# Antibody Fv variants against a Tetragenococcus DUF4365 domain-containing protein

Target, a DUF4365 domain-containing protein from Tetragenococcus: MLTTSIISVQIRKVFYPFIIAKAKDGHYLYLSLTSKERKDSVFWEVMLRISEANLWLPLDKNTYQLLESDWLSV

Starting Fv, numbered sequentially along each chain: VH: QITLKESGPTLVKPTQTLTLTCTFSGFSVSSDFLLASWIRQPPGKALEWLASILGMDIKSYNPSLKSRLTVTKDTSKNQVVLTMTNMDPVDTATYYCARIDFLAYDYWGQGTLVTVSS VL: DIQMTQSPSSLSTSVGDRVTITCRASQDISNYLAWYQQKPGKAPKLLIYDATTLQSGVASRFSGSGSGTDFTFTISSLQPEDVATYFCQQSDNLPFTFGQGTKLEIK

Computed backbone of the complex, before any changes:
């Protein structure tokens, strides 16, 4: 179960309460955010900076949730 | 094949609450993948975005109308529902439901004209 | 809110002519712009997204260009079936906003 559920995405657009990402195959998708992420103003600031930097993040392709939400808060 | 169809009353009196239903075929409204929206067009005027709902319960509303709008979904019927309170003649418009794949509306319902008059 | 201003508001031209419609955003929207065609009594039809990318199944005579604040929609050779209203939409920020439209007619 390890490798089939994780994909890499870039954050393409952040506009509260939505985040749009792009997978390596070019497909766009909306992230499924947890209640903690939606309510966390630092999370939104970090997502904007990640988007501006064109960084890649791991995502569960079955749930569309970010894998390491706690480590993103640095 | 994905299709969307609006249903609801076509004539509403001022002050009444409008409830419109969008029924999806070929696509599940419980999916977290695509954004469903309500958009209206007054006769001869520009389209106006009203509300969007993503997957289970993430919602956004046009700030100018937010106090009057509620968007919900009924996953058992594969429907998205718009409620708009305190209708006024200026709200006369064709109401569309639409699906956005990426920042553009690639699937639209046929639209339903709602007339608000005494 | 981001205002979208289209020019011209209406246009009358001949079959076979090149048609050019412009859309200006009140702020930089990068390439987050779409173009739609709407015929009377019908829902809008998506023609172009990401400013320049042609939607699947759309005729190649339609094209889009621009980025930032100034965008252009072009029909390379007008056909009778292209009589419609055309409008742009920005998707850079909520609320999504639409141009007022350009009504295209044939002389």
């Amino acid at each position: 179960m390890l490798t089939t559920s994780i994909i890499s995405v870039q954050i393409r657009k952040v506009f509260y309460p939505f985040i749009i990402a792009k997978a390596k195959d070019g497909h766009y998708l909306y992230l499924s955010l947890t209640s903690k992420e939606r309510k966390d103003s630092v999370f939104w600031e970090v997502m904007l900076r990640i988007s501006e930097a064109n960084l890649w993040l791991p995502l569960d392709k079955n749930t569309y949730q970010l894998l390491e939400s706690d480590w993103l808060s640095v | 094949q994905i299709t969307l169809k609006e249903s609801g009353p076509t004539l509403v009196k001022p002050t009444q609450t409008l409830t419109l239903t969008c029924t999806f075929s070929g696509f599940s409204v419980s999916s977290d993948f695509l954004l469903a929206s309500w958009i209206r067009q007054p006769p001869g005027k520009a389209l106006e975005w009203l509300a969007s709902i993503l997957g289970m319960d993430i919602k956004s509303y046009n700030p100018s109308l937010k106090s009057r709008l509620t968007v919900t979904k009924d996953t058992s019927k594969n429907q998205v529902v718009l409620t708009m309170t305190n209708m006024d003649p200026v709200d006369t418009a064709t109401y569309y439901c639409a699906r956005i794949d990426f920042l553009a509306y690639d699937y639209w319902g046929q639209g339903t004209l709602v007339t608000v008059s005494s | 809110d981001i205002q979208m201003t289209q020019s011209p508001s209406s246009l009358s031209t001949s079959v076979g002519d090149r048609v050019t419609i412009t859309c200006r955003a009140s702020q930089d929207i990068s390439n987050y712009l779409a173009w739609y065609q709407q015929k009377p009594g019908k829902a809008p039809k998506l023609l172009i997204y990401d400013a320049t990318t042609l939607q699947s199944g759309v005729a190649s005579r339609f094209s889009g260009s621009g980025s930032g604040t100034d965008f252009t929609f072009t029909i390379s050779s007008l056909q009778p079936e292209d009589v419609a209203t055309y409008f742009c939409q920005q998707s850079d920020n909520l609320p999504f906003t639409f141009g007022q439209g350009t009504k295209l007619e044939i002389k």

All structures and binding effects were model predictions and may differ from what experiments would show.

## Trial 1. Heavy S60L + light D92W

Next to the parent sequence, this variant was predicted to bind worse. Heavy Ser60 had rested against target Pro17 and Phe18, and light Asp92 had formed a salt bridge with target Lys13. The variant could not be placed reliably; added bulk or lost charge may have been responsible.

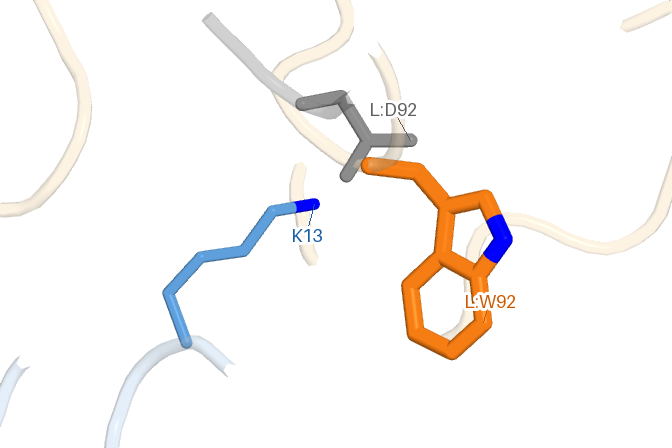
Light D92W with target Lys13 (old side chain gray, new orange, target residues blue). These views use one predicted model apiece and draw its polar contacts as dashes; some don't hold up in repeat predictions, and the text doesn't count them.

## Trial 2. Heavy S52F

As a result of heavy S52F, predicted affinity decreased. The small CDR-H2 serine had sat against target Phe18. No dependable binding mode emerged with phenylalanine, suggesting too little room for a ring.

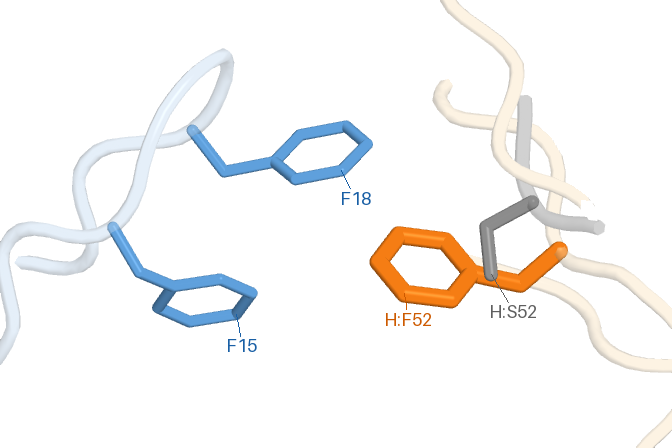
Heavy S52F with target Phe15 and Phe18.

## Trial 3. Heavy F102L + light D92E

Put simply, these mutations left modelled binding about as before. Heavy Leu102 in CDR-H3 kept the contact with target Tyr28 but lost target Ile20. Light Glu92 preserved the salt bridge and backbone hydrogen bond to target Lys13, suggesting that either acid could serve. The parent sequence was retained.

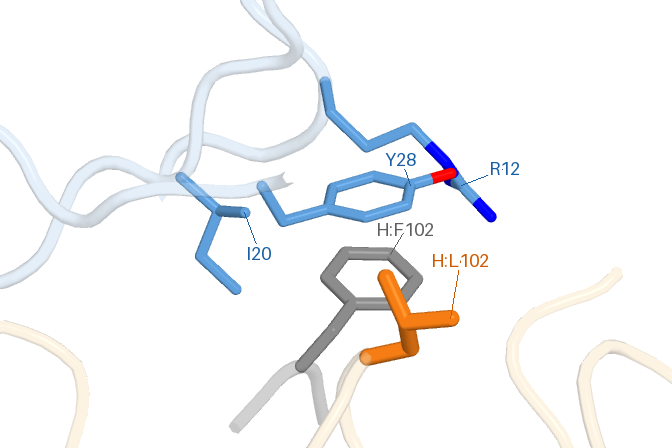
Heavy F102L with target Arg12, Ile20 and Tyr28.

## Trial 4. Heavy L34Y + L54E + L103P

This combination gave a binder predicted to be about as tight as the parent sequence, and was not kept. Heavy residue 34 still only grazed target Tyr30, and heavy Glu54 lay against target Phe18 and Tyr30 as leucine had. Heavy residue 103 traded target Phe15 and Ile20 for Tyr28, while heavy Phe102 picked up target Phe15, perhaps compensating.

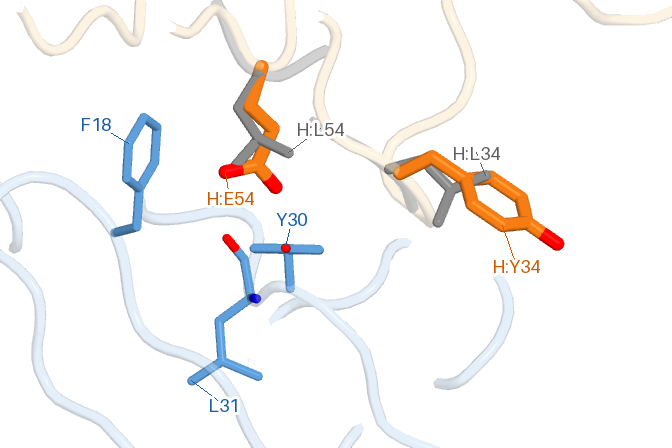
Heavy L34Y + L54E with target Phe18, Tyr30 and Leu31.

## Trial 5. Heavy S52A

Next to the parent sequence, heavy S52A was predicted to bind about equally well, and was not adopted. Alanine met target Phe18 as serine had, so the hydroxyl appeared dispensable.

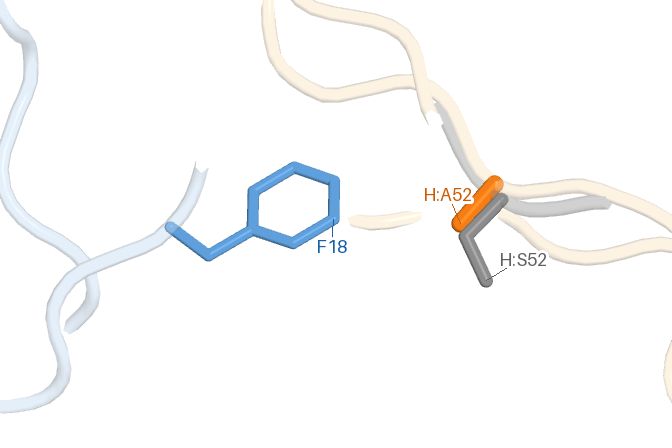
Heavy S52A with target Phe18.

## Trial 6. Light S91W

With light S91W, computed affinity fell. This CDR-L3 serine had only brushed target Lys13 and Phe15. The variant's placement was uncertain, but the large indole may have crowded the interface.

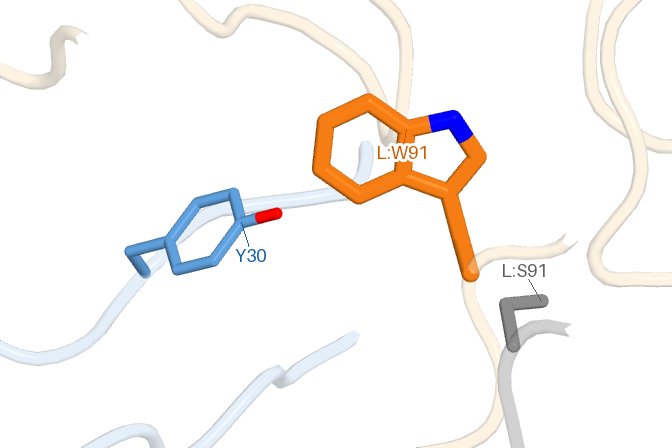
Light S91W with target Tyr30.

## Trial 7. Heavy D32L + heavy L103W + light F96V

These mutations made the Fv hold the target less tightly in the model. Heavy Asp32 had made only glancing contacts, whereas heavy Leu103 had packed against target Phe15 and Ile20, and light Phe96 against target Phe15. Disturbed packing around that ring was plausible, though no trustworthy complex was obtained.

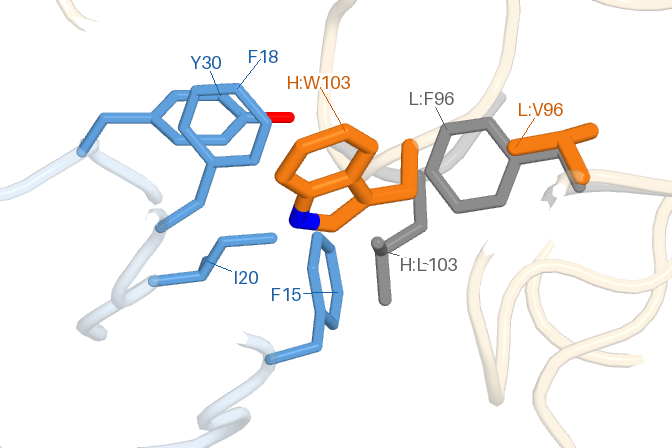
Heavy L103W + light F96V, laid onto the parent sequence's pose, with target Phe15, Phe18, Ile20 and Tyr30.

## Trial 8. Heavy F102V

Heavy F102V yielded a binder expected to be about as tight as the parent sequence, which was retained. Like leucine, valine kept target Tyr28 and lost target Ile20. Light Tyr32 gained a hydrogen bond to target Arg12, possibly offsetting the loss.

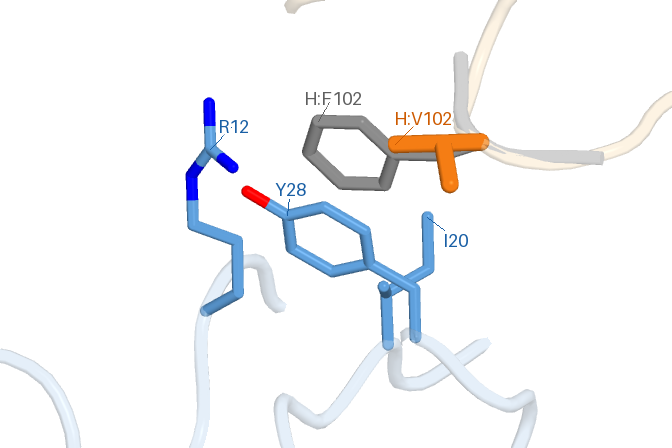
Heavy F102V with target Arg12, Ile20 and Tyr28.

## Trial 9. Heavy F33I + L54W + I100L

Compared with the parent sequence, this variant was predicted to bind worse. Heavy Phe33 had contacted target Tyr64, heavy Leu54 target Phe18 and Tyr30, and heavy Ile100 target Tyr30. The reshaped side chains may have fitted these rings poorly, but no reliable structure showed how.

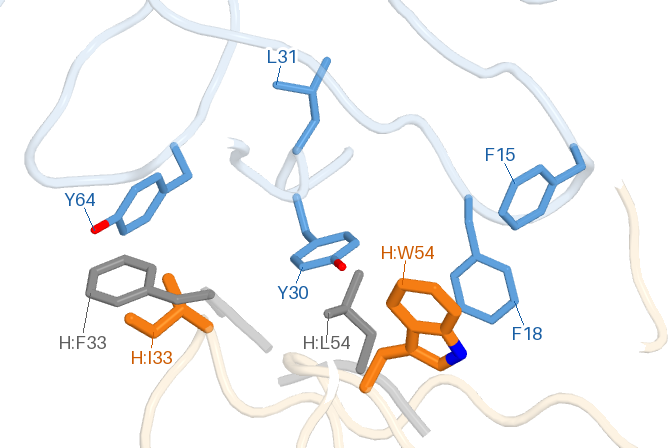
Heavy F33I + L54W with target Phe15, Phe18, Tyr30, Leu31 and Tyr64.

## Trial 10. Heavy L35K + heavy I58V + light D92I

As a result of these mutations, predicted affinity dropped. Heavy Leu35 had packed against target Phe18 and Tyr30, and heavy Ile58 against target Pro17, Phe18 and Arg38. The new contacts were unresolved. Plausible costs included a charge among aromatic rings and removal of the acid paired with target Lys13.

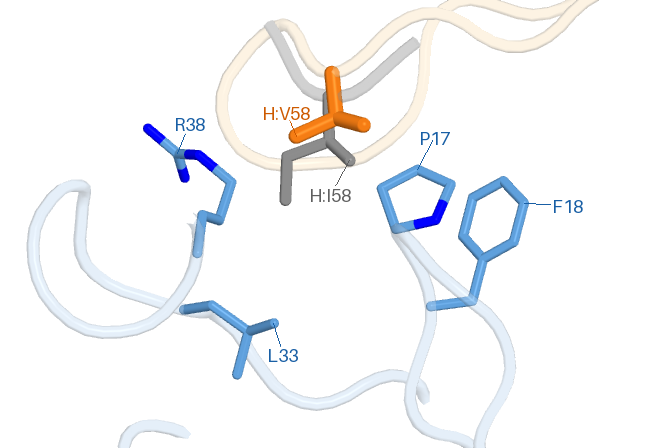
Heavy I58V with target Pro17, Phe18, Leu33 and Arg38.

## Trial 11. Heavy D32A + M56S

Put simply, this pair made the Fv bind far more tightly in the model, and the variant became the parent sequence. Heavy Asp32 in CDR-H1 had only skimmed target Tyr30, Ser32, Thr63 and Tyr64. Alanine formed a backbone-to-backbone hydrogen bond with target Tyr30 and packed against target Tyr64. Heavy Ser56 lightly touched target Ser32, where methionine had lacked a steady partner. Removing a carboxylate, which is costly to bury, may have let CDR-H1 approach the target strand, although neither mutation was tested alone.

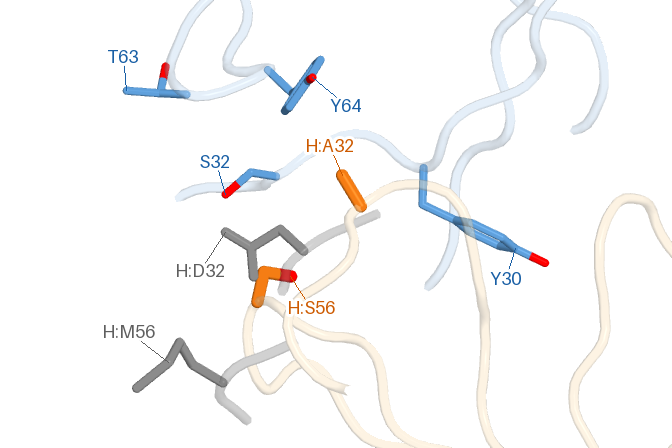
Heavy D32A + M56S with target Tyr30, Ser32, Thr63 and Tyr64.

## Trial 12. Heavy I100F

Heavy I100F produced a tighter predicted binder than the parent sequence and was carried forward. The isoleucine had by then only grazed target Tyr30; phenylalanine hydrogen-bonded to it through its own backbone, suggesting that the ring repositioned CDR-H3. Heavy Leu35 gained target Phe15 and heavy Phe102 gained target Leu29 and Tyr30, while heavy Leu103 left target Lys13, Phe15 and Ile20.

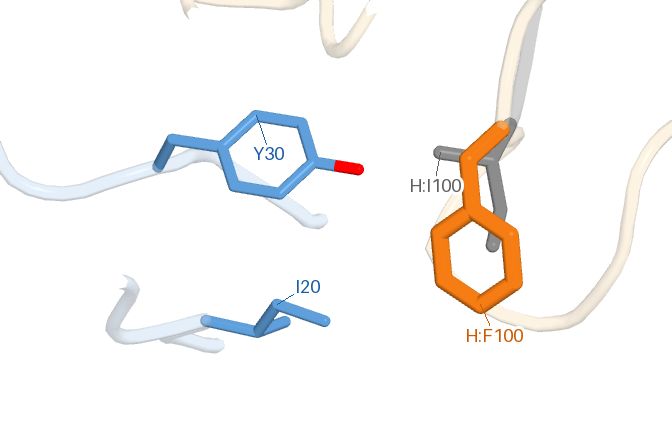
Heavy I100F with target Ile20 and Tyr30.

## Trial 13. Heavy F102Y + light Y32F + light D92T

Next to the parent sequence, this variant was predicted to bind far worse. Heavy Tyr102 kept phenylalanine's packing and added a hydrogen bond to the backbone of target Tyr28, and light residue 32 still lay against target Lys13. Light Thr92, however, lost both the salt bridge and the backbone hydrogen bond to that lysine. This seemed the likeliest cost, despite a new hydrogen bond from light Ser91 to target Lys13, but it was not isolated. Heavy Ile58 also lost target Leu33.

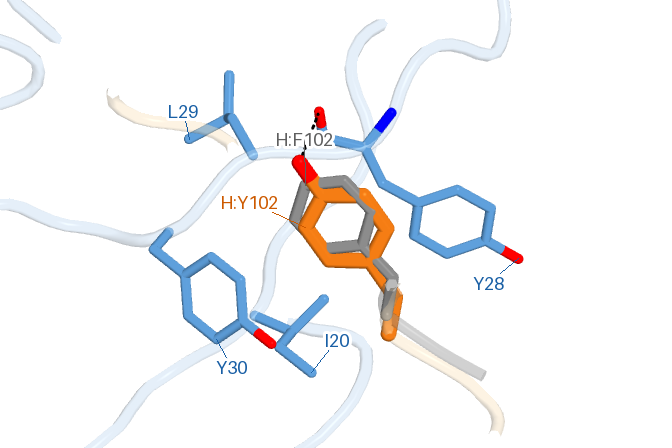
Heavy F102Y with target Ile20, Tyr28, Leu29 and Tyr30.

## Trial 14. Heavy F33Y + L34F + L103F

With these mutations, computed affinity increased, and all three entered the parent sequence. Heavy Tyr33 kept target His27, Tyr28 and Leu29 and added Tyr64. Heavy Phe103 reached target Lys13, Ile20 and Tyr28, where leucine no longer made steady contact, while heavy residue 34 stayed marginal. The added aromatic packing may have outweighed heavy Leu35 losing target Phe15 and heavy Phe102 losing target Ile20 and Leu29.

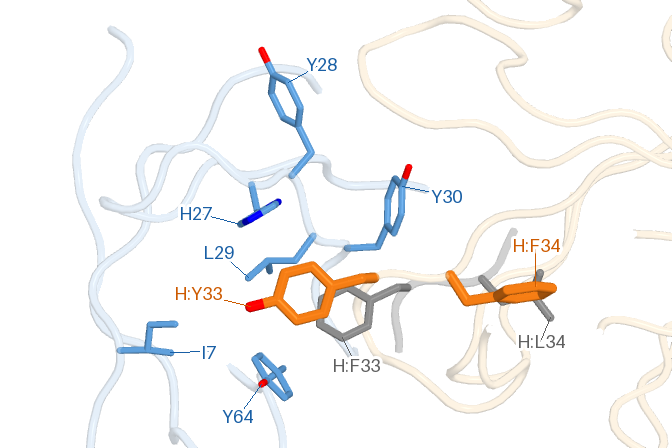
Heavy F33Y + L34F with target Ile7, His27, Tyr28, Leu29, Tyr30 and Tyr64.

## Trial 15. Heavy S52L + L54Y

This pair made the Fv grip the target far less tightly in the model. Both larger residues retained their contacts around target Phe18. However, heavy Ala32 lost its backbone hydrogen bond with target Tyr30, and heavy Tyr33 lost target His27 and Tyr28, suggesting that bulk in CDR-H2 displaced CDR-H1. A new hydrogen bond from heavy Tyr33 to target Tyr64 and renewed packing of heavy Phe102 against target Ile20 and Leu29 apparently did not compensate.

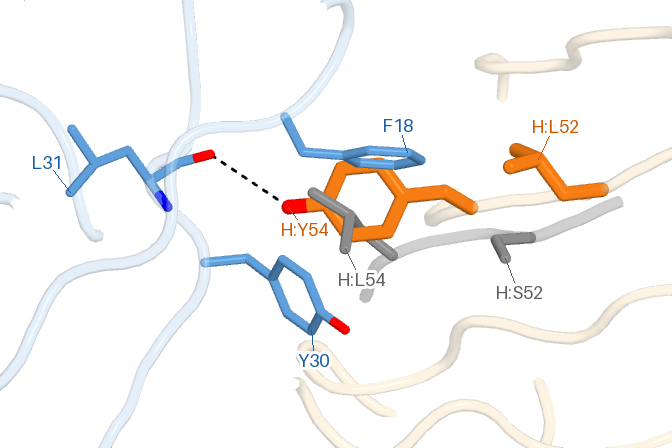
Heavy S52L + L54Y with target Phe18, Tyr30 and Leu31.

## Trial 16. Heavy A32P + Y33Q + F102V

This combination gave a looser predicted binder than the parent sequence. Heavy Pro32 preserved alanine's contacts, but heavy Gln33 only brushed the target strand that tyrosine had covered, a plausible cause. Heavy Val102 added target Ile20 and Tyr30, and heavy Leu35 regained target Phe15, while heavy Phe103 lost target Lys13 and Ile20. The CDR-H3 backbone hydrogen bond to target Tyr30 passed from heavy Phe100 to heavy Asp101.

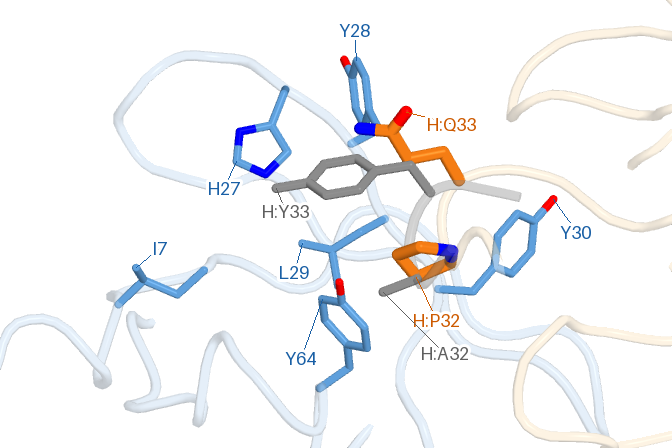
Heavy A32P + Y33Q with target Ile7, His27, Tyr28, Leu29, Tyr30 and Tyr64.

## Resulting design and target preferences

The best design came from trial 14, carried heavy D32A + F33Y + L34F + M56S + I100F + L103F, and was predicted to bind far better than the start, with a confidently modelled interface.

Its sequence: VH: QITLKESGPTLVKPTQTLTLTCTFSGFSVSSAYFLASWIRQPPGKALEWLASILGSDIKSYNPSLKSRLTVTKDTSKNQVVLTMTNMDPVDTATYYCARFDFFAYDYWGQGTLVTVSS VL: DIQMTQSPSSLSTSVGDRVTITCRASQDISNYLAWYQQKPGKAPKLLIYDATTLQSGVASRFSGSGSGTDFTFTISSLQPEDVATYFCQQSDNLPFTFGQGTKLEIK

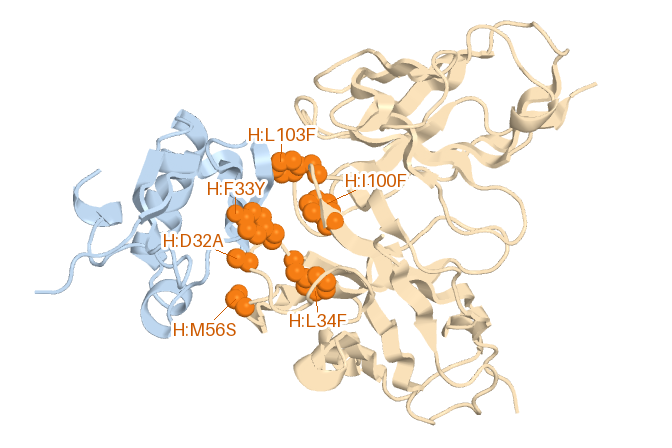
The whole final complex, with the target pale blue, the binder pale orange and side chains differing from the start as orange spheres.

The predictions favored backbone hydrogen bonds to target Tyr30, seen with a small, uncharged residue at heavy 32 and phenylalanine at heavy 100. They also favored tyrosine at heavy 33 and phenylalanine at heavy 103 around target Tyr28, and serine at heavy 56. Of these, only heavy Phe100 was tested alone. Heavy 102 tolerated smaller hydrophobic residues in the starting background.

Around target Phe15 and Phe18, the favored surface was hydrophobic, built from heavy Leu35, Leu54 and Ile58 and light Leu94 and Phe96, with serine or alanine at heavy 52. Target Lys13 was best matched by an acid at light 92, and every variant without one lost predicted affinity, though always alongside other mutations. The predictions favored keeping that charge and the ring at heavy 33, and avoiding bulky side chains at heavy 52 and light 91.